Interviewer: The binder covers a target surface of strands and neighbouring loops. The target is a putative acetyltransferase from Bacillota: MPKELELEISKLYIRGIKAEDWAESKEFRCGNGSMDNFLYMEAYEEHIYRHASTTLVFYEEELAAYFTLHRAPLKFQLGENEDEKVTQDALALARLAVSRKYQGKGLGTHILKEIIIRNAYIHNEIHIITDALYEKWKWYNEIGFVPLIEDEIDEENPSEVVFMALELLDGKLIVEFIDPY

The starting nanobody, numbered sequentially, is our first template: QVQLVETGGGLVQAGGSLRLSCAASGRTFSSYNMAWFRQAPGTEREFVALIFRNGGTNYADSVKGRFVISRDNDKNMAYLQMNSLKSEDTAIYYCGALKLVPVRGGNLRLEIDYWGQGTQVTVSS

Structure prediction before any mutation:
Amino acid sequence: MPKELELEISKLYIRGIKAEDWAESKEFRCGNGSMDNFLYMEAYEEHIYRHASTTLVFYEEELAAYFTLHRAPLKFQLGENEDEKVTQDALALARLAVSRKYQGKGLGTHILKEIIIRNAYIHNEIHIITDALYEKWKWYNEIGFVPLIEDEIDEENPSEVVFMALELLDGKLIVEFIDPY
Amino acid sequence: QVQLVETGGGLVQAGGSLRLSCAASGRTFSSYNMAWFRQAPGTEREFVALIFRNGGTNYADSVKGRFVISRDNDKNMAYLQMNSLKSEDTAIYYCGALKLVPVRGGNLRLEIDYWGQGTQVTVSS
């Protein structure tokens, strides 16, 4: 069961990354160097050139988390013919990082369910895809993402990342995660 | 249970247009991806066009630029606008409602859950 939020929602503030955020981005630490370096070194430029959209999450005016979204093709097989495929341009969650100071408080779950997934529903997305870190794939799975490549979750030889997809079923996911009744 | 009923088929001269409609009964139409397939005598059924439930489209190469798939979720309708028809477009056209099949081992697959009865399109020279 993903952890319930232990922060006051009214104190959360979100917005897109701006040029003036570089100083605060330099100090961001989530425990993963690649995630820290992306925010400081790449996120603003990727955002401005529209390669990937980065959103900052603040708590009491302190940078608490960020996430990065882009679009990527997702292929589907038509029936049992492996050569007949169609594609959809899917929403891809490239990065979701929570500052170490704010970890363990349910913030990551809140961002994913109440911001990313909810906005995806509102914008009529039907899939979200991600390359989840192996140590996080079960957390994504509890929220509703499924691994697409069985070899990546082999406990004896795990992949560093696990390619996963969430299907946004009409109305069903919101009921399961927010308040089923 | 969903029932699909195609209408709009008929005889048309080459270069002409037809609009096929697929009426769906059932509360879950908005949950389905919709597609058109066709089958000419002596051939296998072939994919023509697909529209995802959110409006994204895919077309067979043979119809790109000539055919337009659309849907109206409020009316439980899918449509295929066929322009610049050629004699090789002559076939029985079927609409299908497709669901995503959860797949062990990683491939996403769309399977046809329901078929319509088909409507004949004949393009004369």

How is each design judged?

Designer: Against the template, the best so far. Structures and outcomes alike are computed, not measured. Edited residues are the binder's; those they touch are the target's.

Interviewer: Take Phe52 to His and Asn54 to Val in CDR2, and Leu110 to Gln in CDR3. Phe52 contacts Phe76, Gln88 and Ile126; Asn54 hydrogen-bonds to Gln88 and Asn124; Leu110 lies against Phe76 and Leu78. Weaker or stronger?

Designer: Far weaker, the prediction says, with no reliable placement. Losing two hydrophobic side chains around Phe76 may contribute.

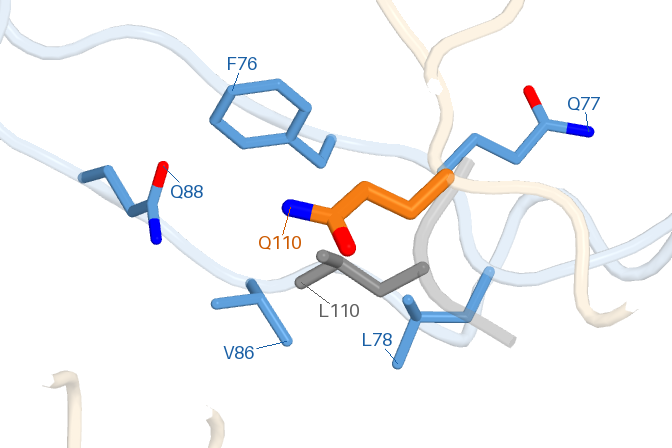
Leu110 to Gln near Phe76 and Leu78, with the old side chain gray, the new orange and target residues blue. Dashes in these pictures mark polar contacts in a single prediction; only those that persist from model to model count as bonds in the text.

Interviewer: In CDR3, Leu100 touches Phe76 and Glu167, while Val103 has no lasting contact. Would Leu100 to Ile with Val103 to Met improve things?

Designer: Probably, yes; this becomes the template. Ile100 meets Phe76 and His127, and Met103 reaches Gln77, perhaps through its extra length.

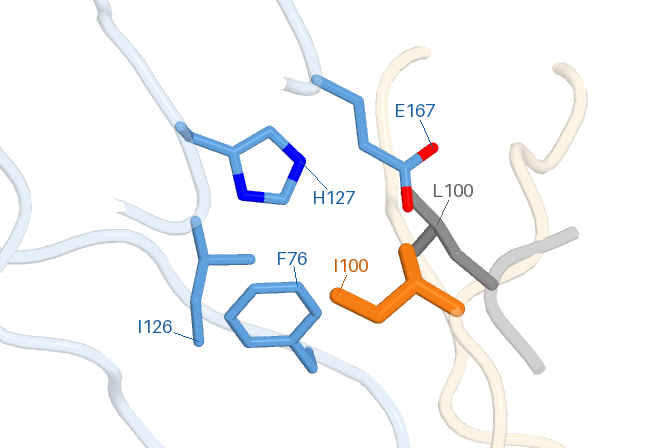
Leu100 to Ile near Phe76, His127 and Glu167.

Interviewer: Are Thr57 to Asn, Asn107 to Tyr and Arg109 to Lys likely to hurt? Thr57, in CDR2, lacks steady contacts, Asn107 grazes Lys85 and Leu148, and Arg109 touches Gly79.

Designer: No, they should help, and all carry forward. Asn57's backbone hydrogen-bonds to Gln88, Tyr107 rests on Lys75, Phe76 and Lys85, and Lys109 forms a salt bridge with Glu80. The credit can't be divided.

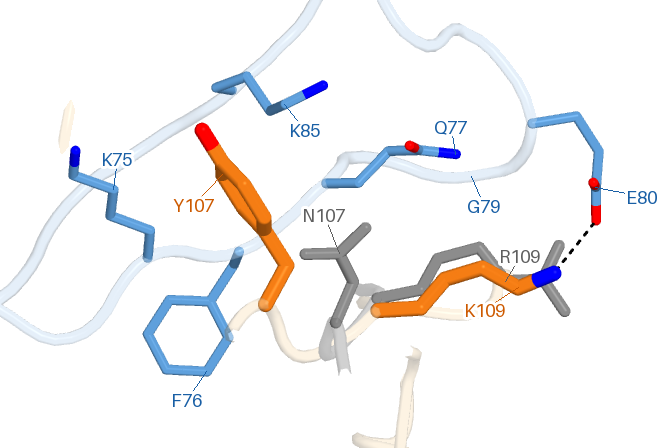
Arg109 to Lys and Asn107 to Tyr near Lys75, Phe76, Glu80 and Lys85.

Interviewer: Ser31, in CDR1, brushes Leu169. Arg53 contacts Ile126 and hydrogen-bonds to Leu168's backbone. How does Ser31 to Gly with Arg53 to Ser fare?

Designer: Worse, by prediction. Gly31 makes no steady contact, and Ser53 seems too short to replace arginine's packing and bond.

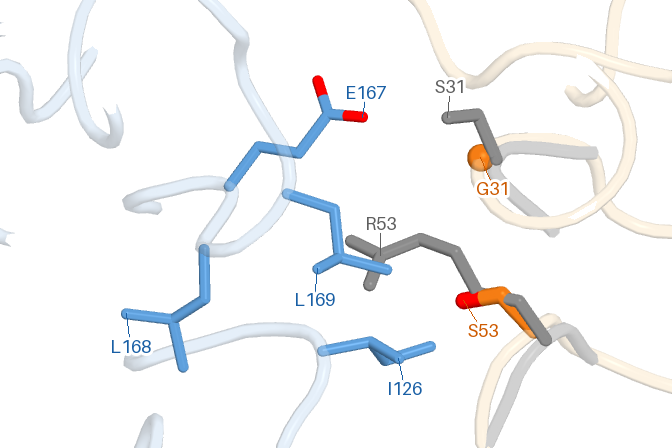
Arg53 to Ser and Ser31 to Gly near Ile126, Leu168 and Leu169.

Interviewer: Ile100 and Tyr107 both lean on Phe76. Do Ile100 to Glu and Tyr107 to Asn keep, gain or lose binding?

Designer: They're predicted to keep it; the template stays. Glu100 still packs and hydrogen-bonds to His127, perhaps offsetting repulsion from Glu167. Asn107 loses contact, so tyrosine looks dispensable here.

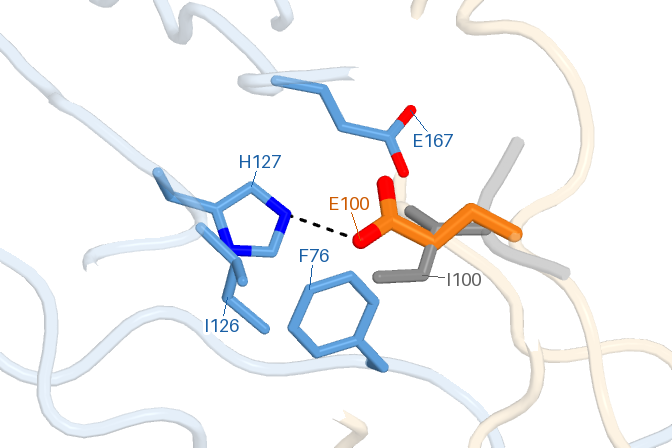
Ile100 to Glu near Phe76, His127 and Glu167.

Interviewer: Now Ser31 to Asp, Tyr107 to Arg and Leu110 to Phe, by Leu169, Lys75 and Leu78 respectively. Weaker or stronger?

Designer: Much weaker, most likely, and the model finds no dependable arrangement. Arginine might be repelled by the target's lysines, or phenylalanine might fit poorly.

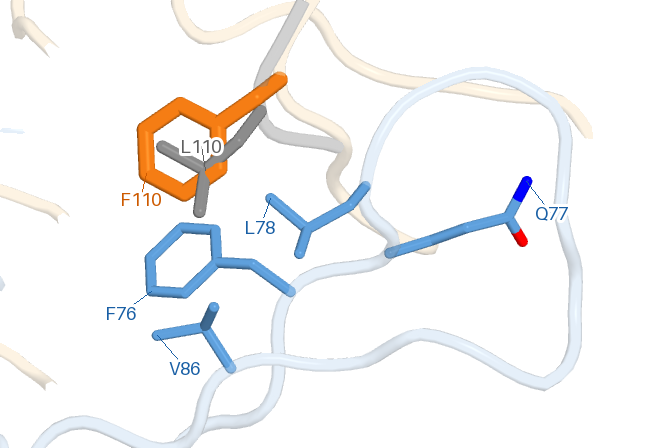
Leu110 to Phe near Phe76 and Leu78.

Interviewer: Would Asn54 to Ala, Tyr107 to Asn and Leu108 to Phe be better? Asn54 bonds to Asn124, Tyr107 covers Lys75, and Leu108 nestles among Leu74, Phe76, His127 and Leu148.

Designer: Probably not; it looks far worse. The binder shifts, Ala54 loses the bond, Asn107 disengages, and Phe108 loses Leu74, His127 and a backbone bond to Lys75. Asn107 was tolerated earlier, so I suspect the other two.

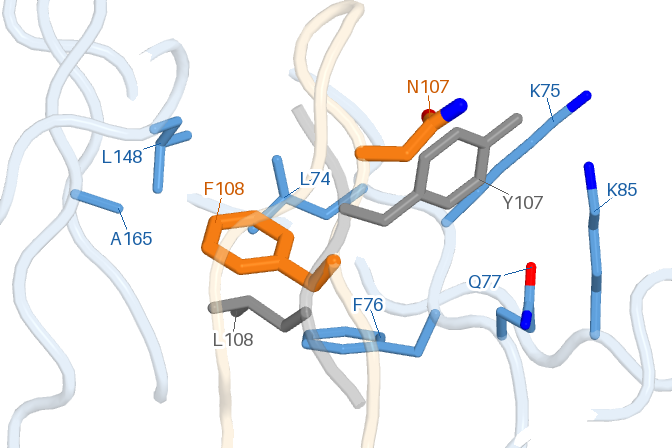
Leu108 to Phe and Tyr107 to Asn near Leu74, Lys75 and Phe76.

Interviewer: Ser31 skims Leu169, Leu50 in CDR2 touches Val86, and Tyr107 touches Lys75, Phe76 and Lys85. Do Ser31 to Asp, Leu50 to Val and Tyr107 to Arg hurt?

Designer: Yes, probably badly. Val50 keeps Val86, but neither new charge finds a partner, and binder Leu108 loses its Lys75 bond and His127 contact. Charge repulsion is again plausible.

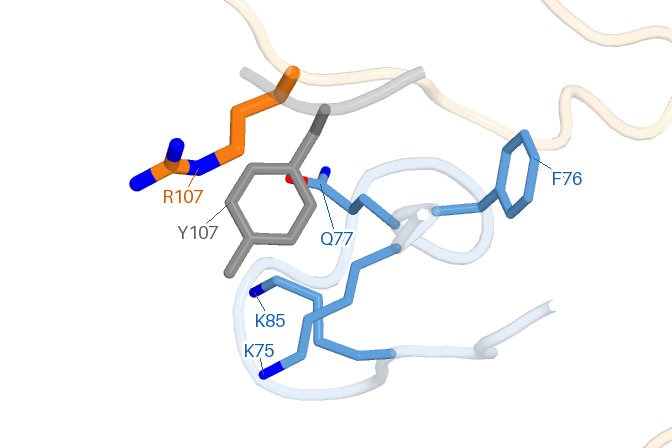
Tyr107 to Arg near Lys75, Phe76 and Lys85.

Interviewer: Gly56, in CDR2, just reaches Gln88. How does Gly56 to His fare?

Designer: About equally in the prediction, so it isn't kept. His56 hydrogen-bonds to Gln88 while binder Asn58 loses its bond to Thr87, possibly an even trade.

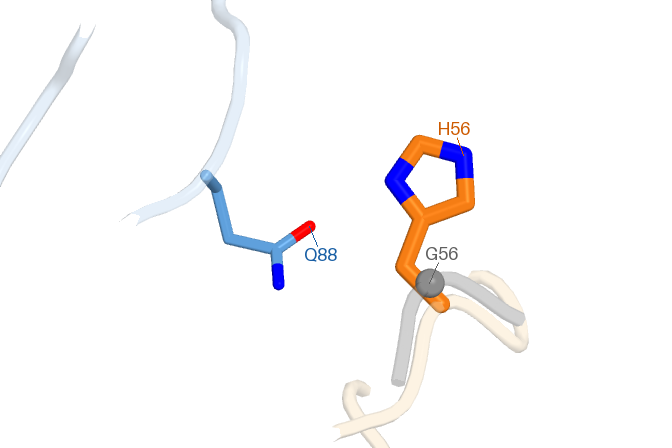
Gly56 to His near Gln88.

Interviewer: Combine Gly56 to His with Gly106 to Leu and Leu110 to Phe. Gly106 pairs its backbone with Leu148, Leu110 with Gln77 and Gly79. Is binding kept, gained or lost?

Designer: A large loss is expected. His56 bonds to Gln88 and Phe110 retains leucine's contacts, but Leu106 loses the backbone bond. His56 alone was neutral, which points to the CDR3 edits.

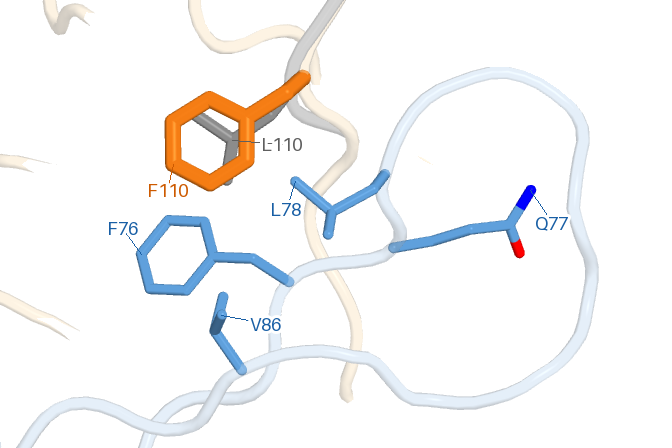
Leu110 to Phe near Phe76, Gln77 and Leu78.

Interviewer: Leu50 sits on Val86, Leu110 on Phe76 and Leu78. Are Leu50 to Val and Leu110 to Asp together weaker or stronger?

Designer: Predicted far weaker, without a convincing bound position. Burying aspartate's charge against hydrophobic residues is probably costly.

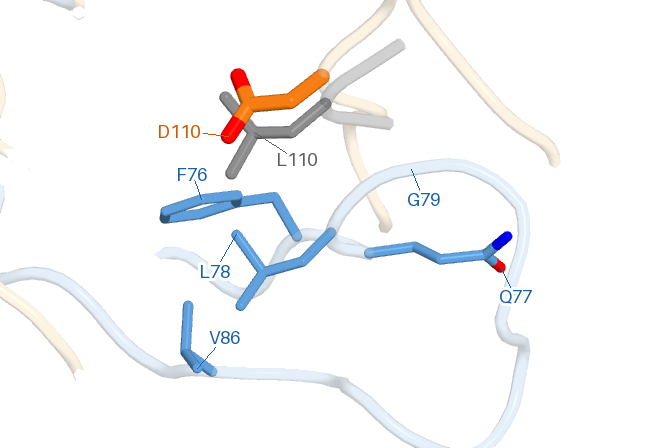
Leu110 to Asp near Phe76 and Leu78.

Interviewer: Asn58 touches Val86 and hydrogen-bonds to Thr87's backbone. Would Asn58 to Asp be better?

Designer: Probably not; it looks unchanged, and the template stands. Asp58 keeps Val86 but drops the bond, which apparently matters little.

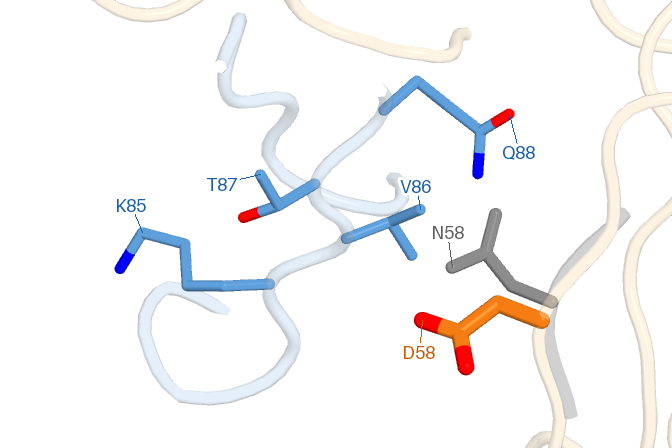
Asn58 to Asp near Val86 and Thr87.

Interviewer: Is Gly106 to Ala, at the backbone bond with Leu148, likely to hurt?

Designer: Yes, it likely does. Ala106 loses that bond and only grazes Ile149. The loop may need glycine's small size or backbone freedom.

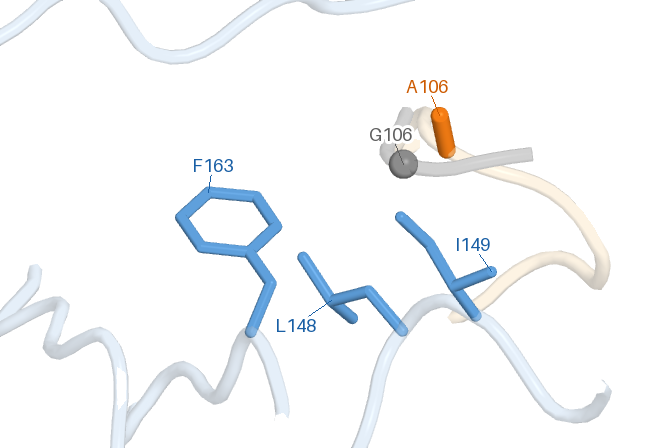
Gly106 to Ala near Leu148 and Ile149.

Interviewer: Gly105 also pairs its backbone with Leu148. How does Gly105 to Asn fare?

Designer: Better, by prediction, making it the template. Asn105 keeps the bond, and binder Arg104 gains a backbone bond to Glu150, though binder Leu108 leaves Leu148. Asparagine can adopt some of glycine's unusual backbone angles and may steady the turn.

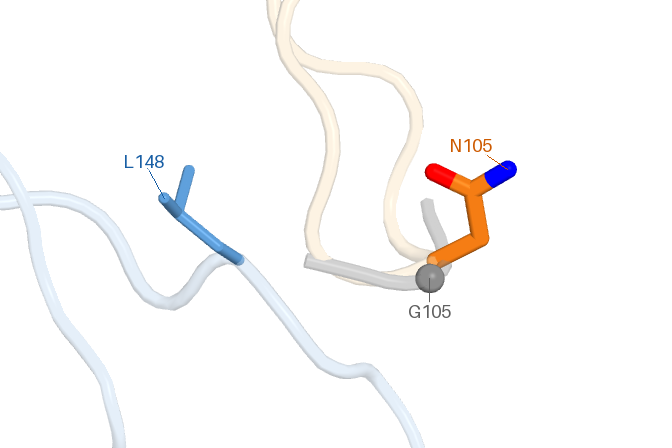
Gly105 to Asn near Leu148.

Interviewer: Asn54 bonds to Asn124, while Leu108 and Leu110 flank Phe76. Do Asn54 to Ile, Leu108 to Ile and Leu110 to Ser keep, gain or lose binding?

Designer: They're likely to lose a great deal, and no trustworthy complex emerges. Isoleucine's different branching and serine's small size may spoil the fit.

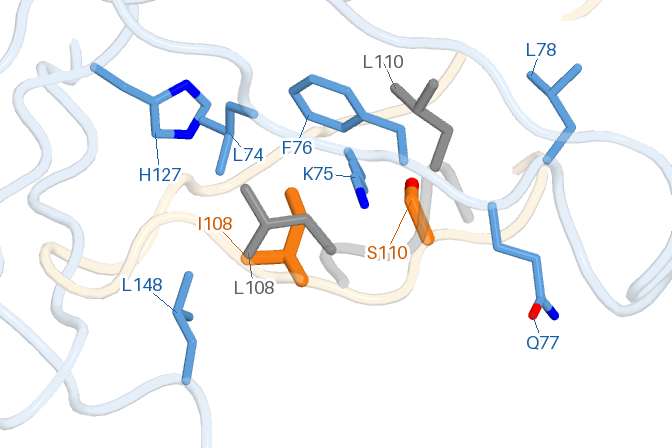
Leu108 to Ile and Leu110 to Ser near Phe76 and Leu78, with the variant overlaid on the template's pose.

Interviewer: Pro102, in CDR3, brushes Val146 and Leu148, and Gly106 bonds to Leu148. Weaker or stronger with Pro102 to Asp and Gly106 to Lys?

Designer: Weaker, most likely. Those contacts survive, but binder Arg104 loses its backbone bond to Glu150, and binder Arg53 its salt bridge to Glu167. The loop's shape may be disturbed.

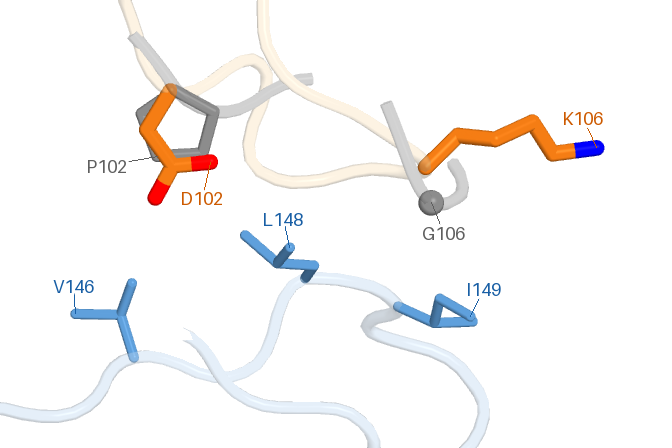
Gly106 to Lys and Pro102 to Asp near Val146 and Leu148.

Interviewer: Would Gly106 to Asn, beside Leu148, with Tyr107 to Pro, over Lys75, Phe76 and Lys85, be better?

Designer: Probably not; it looks worse. Pro107 keeps those partners, while Asn106 trades the backbone bond for packing against Leu148 and Phe163. Binder Arg53 loses its bonds to Glu167 and Leu168. Glycine's freedom may again be missed.

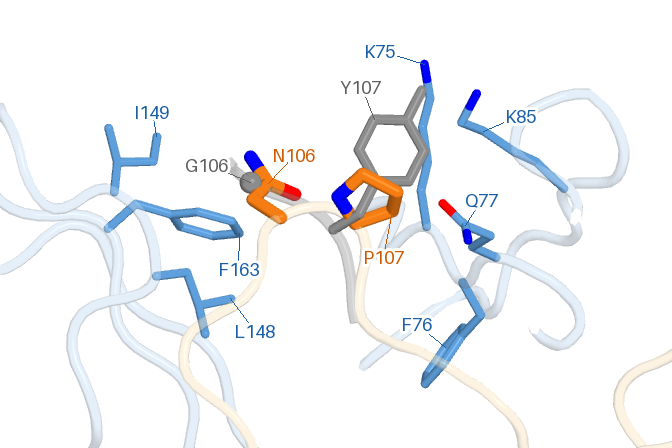
Tyr107 to Pro and Gly106 to Asn near Phe76, Leu148 and Phe163.

Interviewer: Ser30, in CDR1, grazes Asp170; Leu108 contacts Leu74, Phe76 and His127, and Leu110 contacts Phe76 and Leu78. Do Ser30 to Tyr, Leu108 to Thr and Leu110 to Gln hurt?

Designer: Yes, severely, by prediction. The binder shifts: Tyr30 reaches Leu169 and Leu173, and Gln110 hydrogen-bonds to Glu167, but Thr108 loses Leu74 and His127. The additions apparently can't replace the leucines' hydrophobic fit.

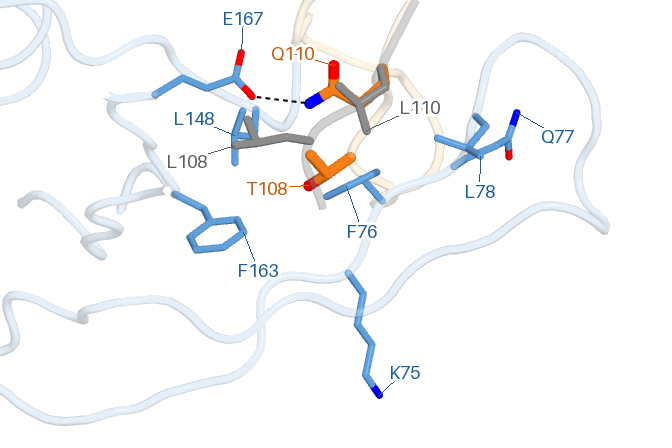
Leu108 to Thr and Leu110 to Gln near Phe76, Leu78 and Glu167, with the template overlaid on the new pose.

Interviewer: Which design is best overall?

Designer: The one carrying Asn57, Ile100, Met103, Asn105, Tyr107 and Lys109, predicted to bind far better than the start: QVQLVETGGGLVQAGGSLRLSCAASGRTFSSYNMAWFRQAPGTEREFVALIFRNGGNNYADSVKGRFVISRDNDKNMAYLQMNSLKSEDTAIYYCGALKIVPMRNGYLKLEIDYWGQGTQVTVSS

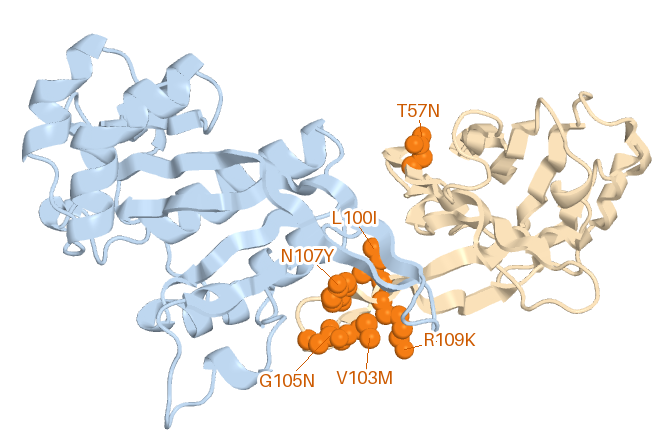
The final complex, target pale blue and binder pale orange, with changed side chains as orange spheres.

Interviewer: What does this target want?

Designer: The predictions favor hydrophobic cover around target Phe76 and Leu78, from binder Phe47, Phe52, Leu108 and Leu110. Both leucines also pair their backbones with the target's strand edge. Every design replacing either looks far worse, though neither is changed alone.

Near target Leu148, they favor asparagine at binder 105 and glycine at 106. Binder Arg53 and Asn54 supply packing and hydrogen bonds around target Ile126, while binder Arg104 and Lys109 complement target Glu150 and Glu80. Binder positions 56, 58 and 100 look more forgiving.

They disfavor polar or differently shaped replacements for the two leucines, any tested side chain at 106, and probably a shortened 53 or arginine at 107.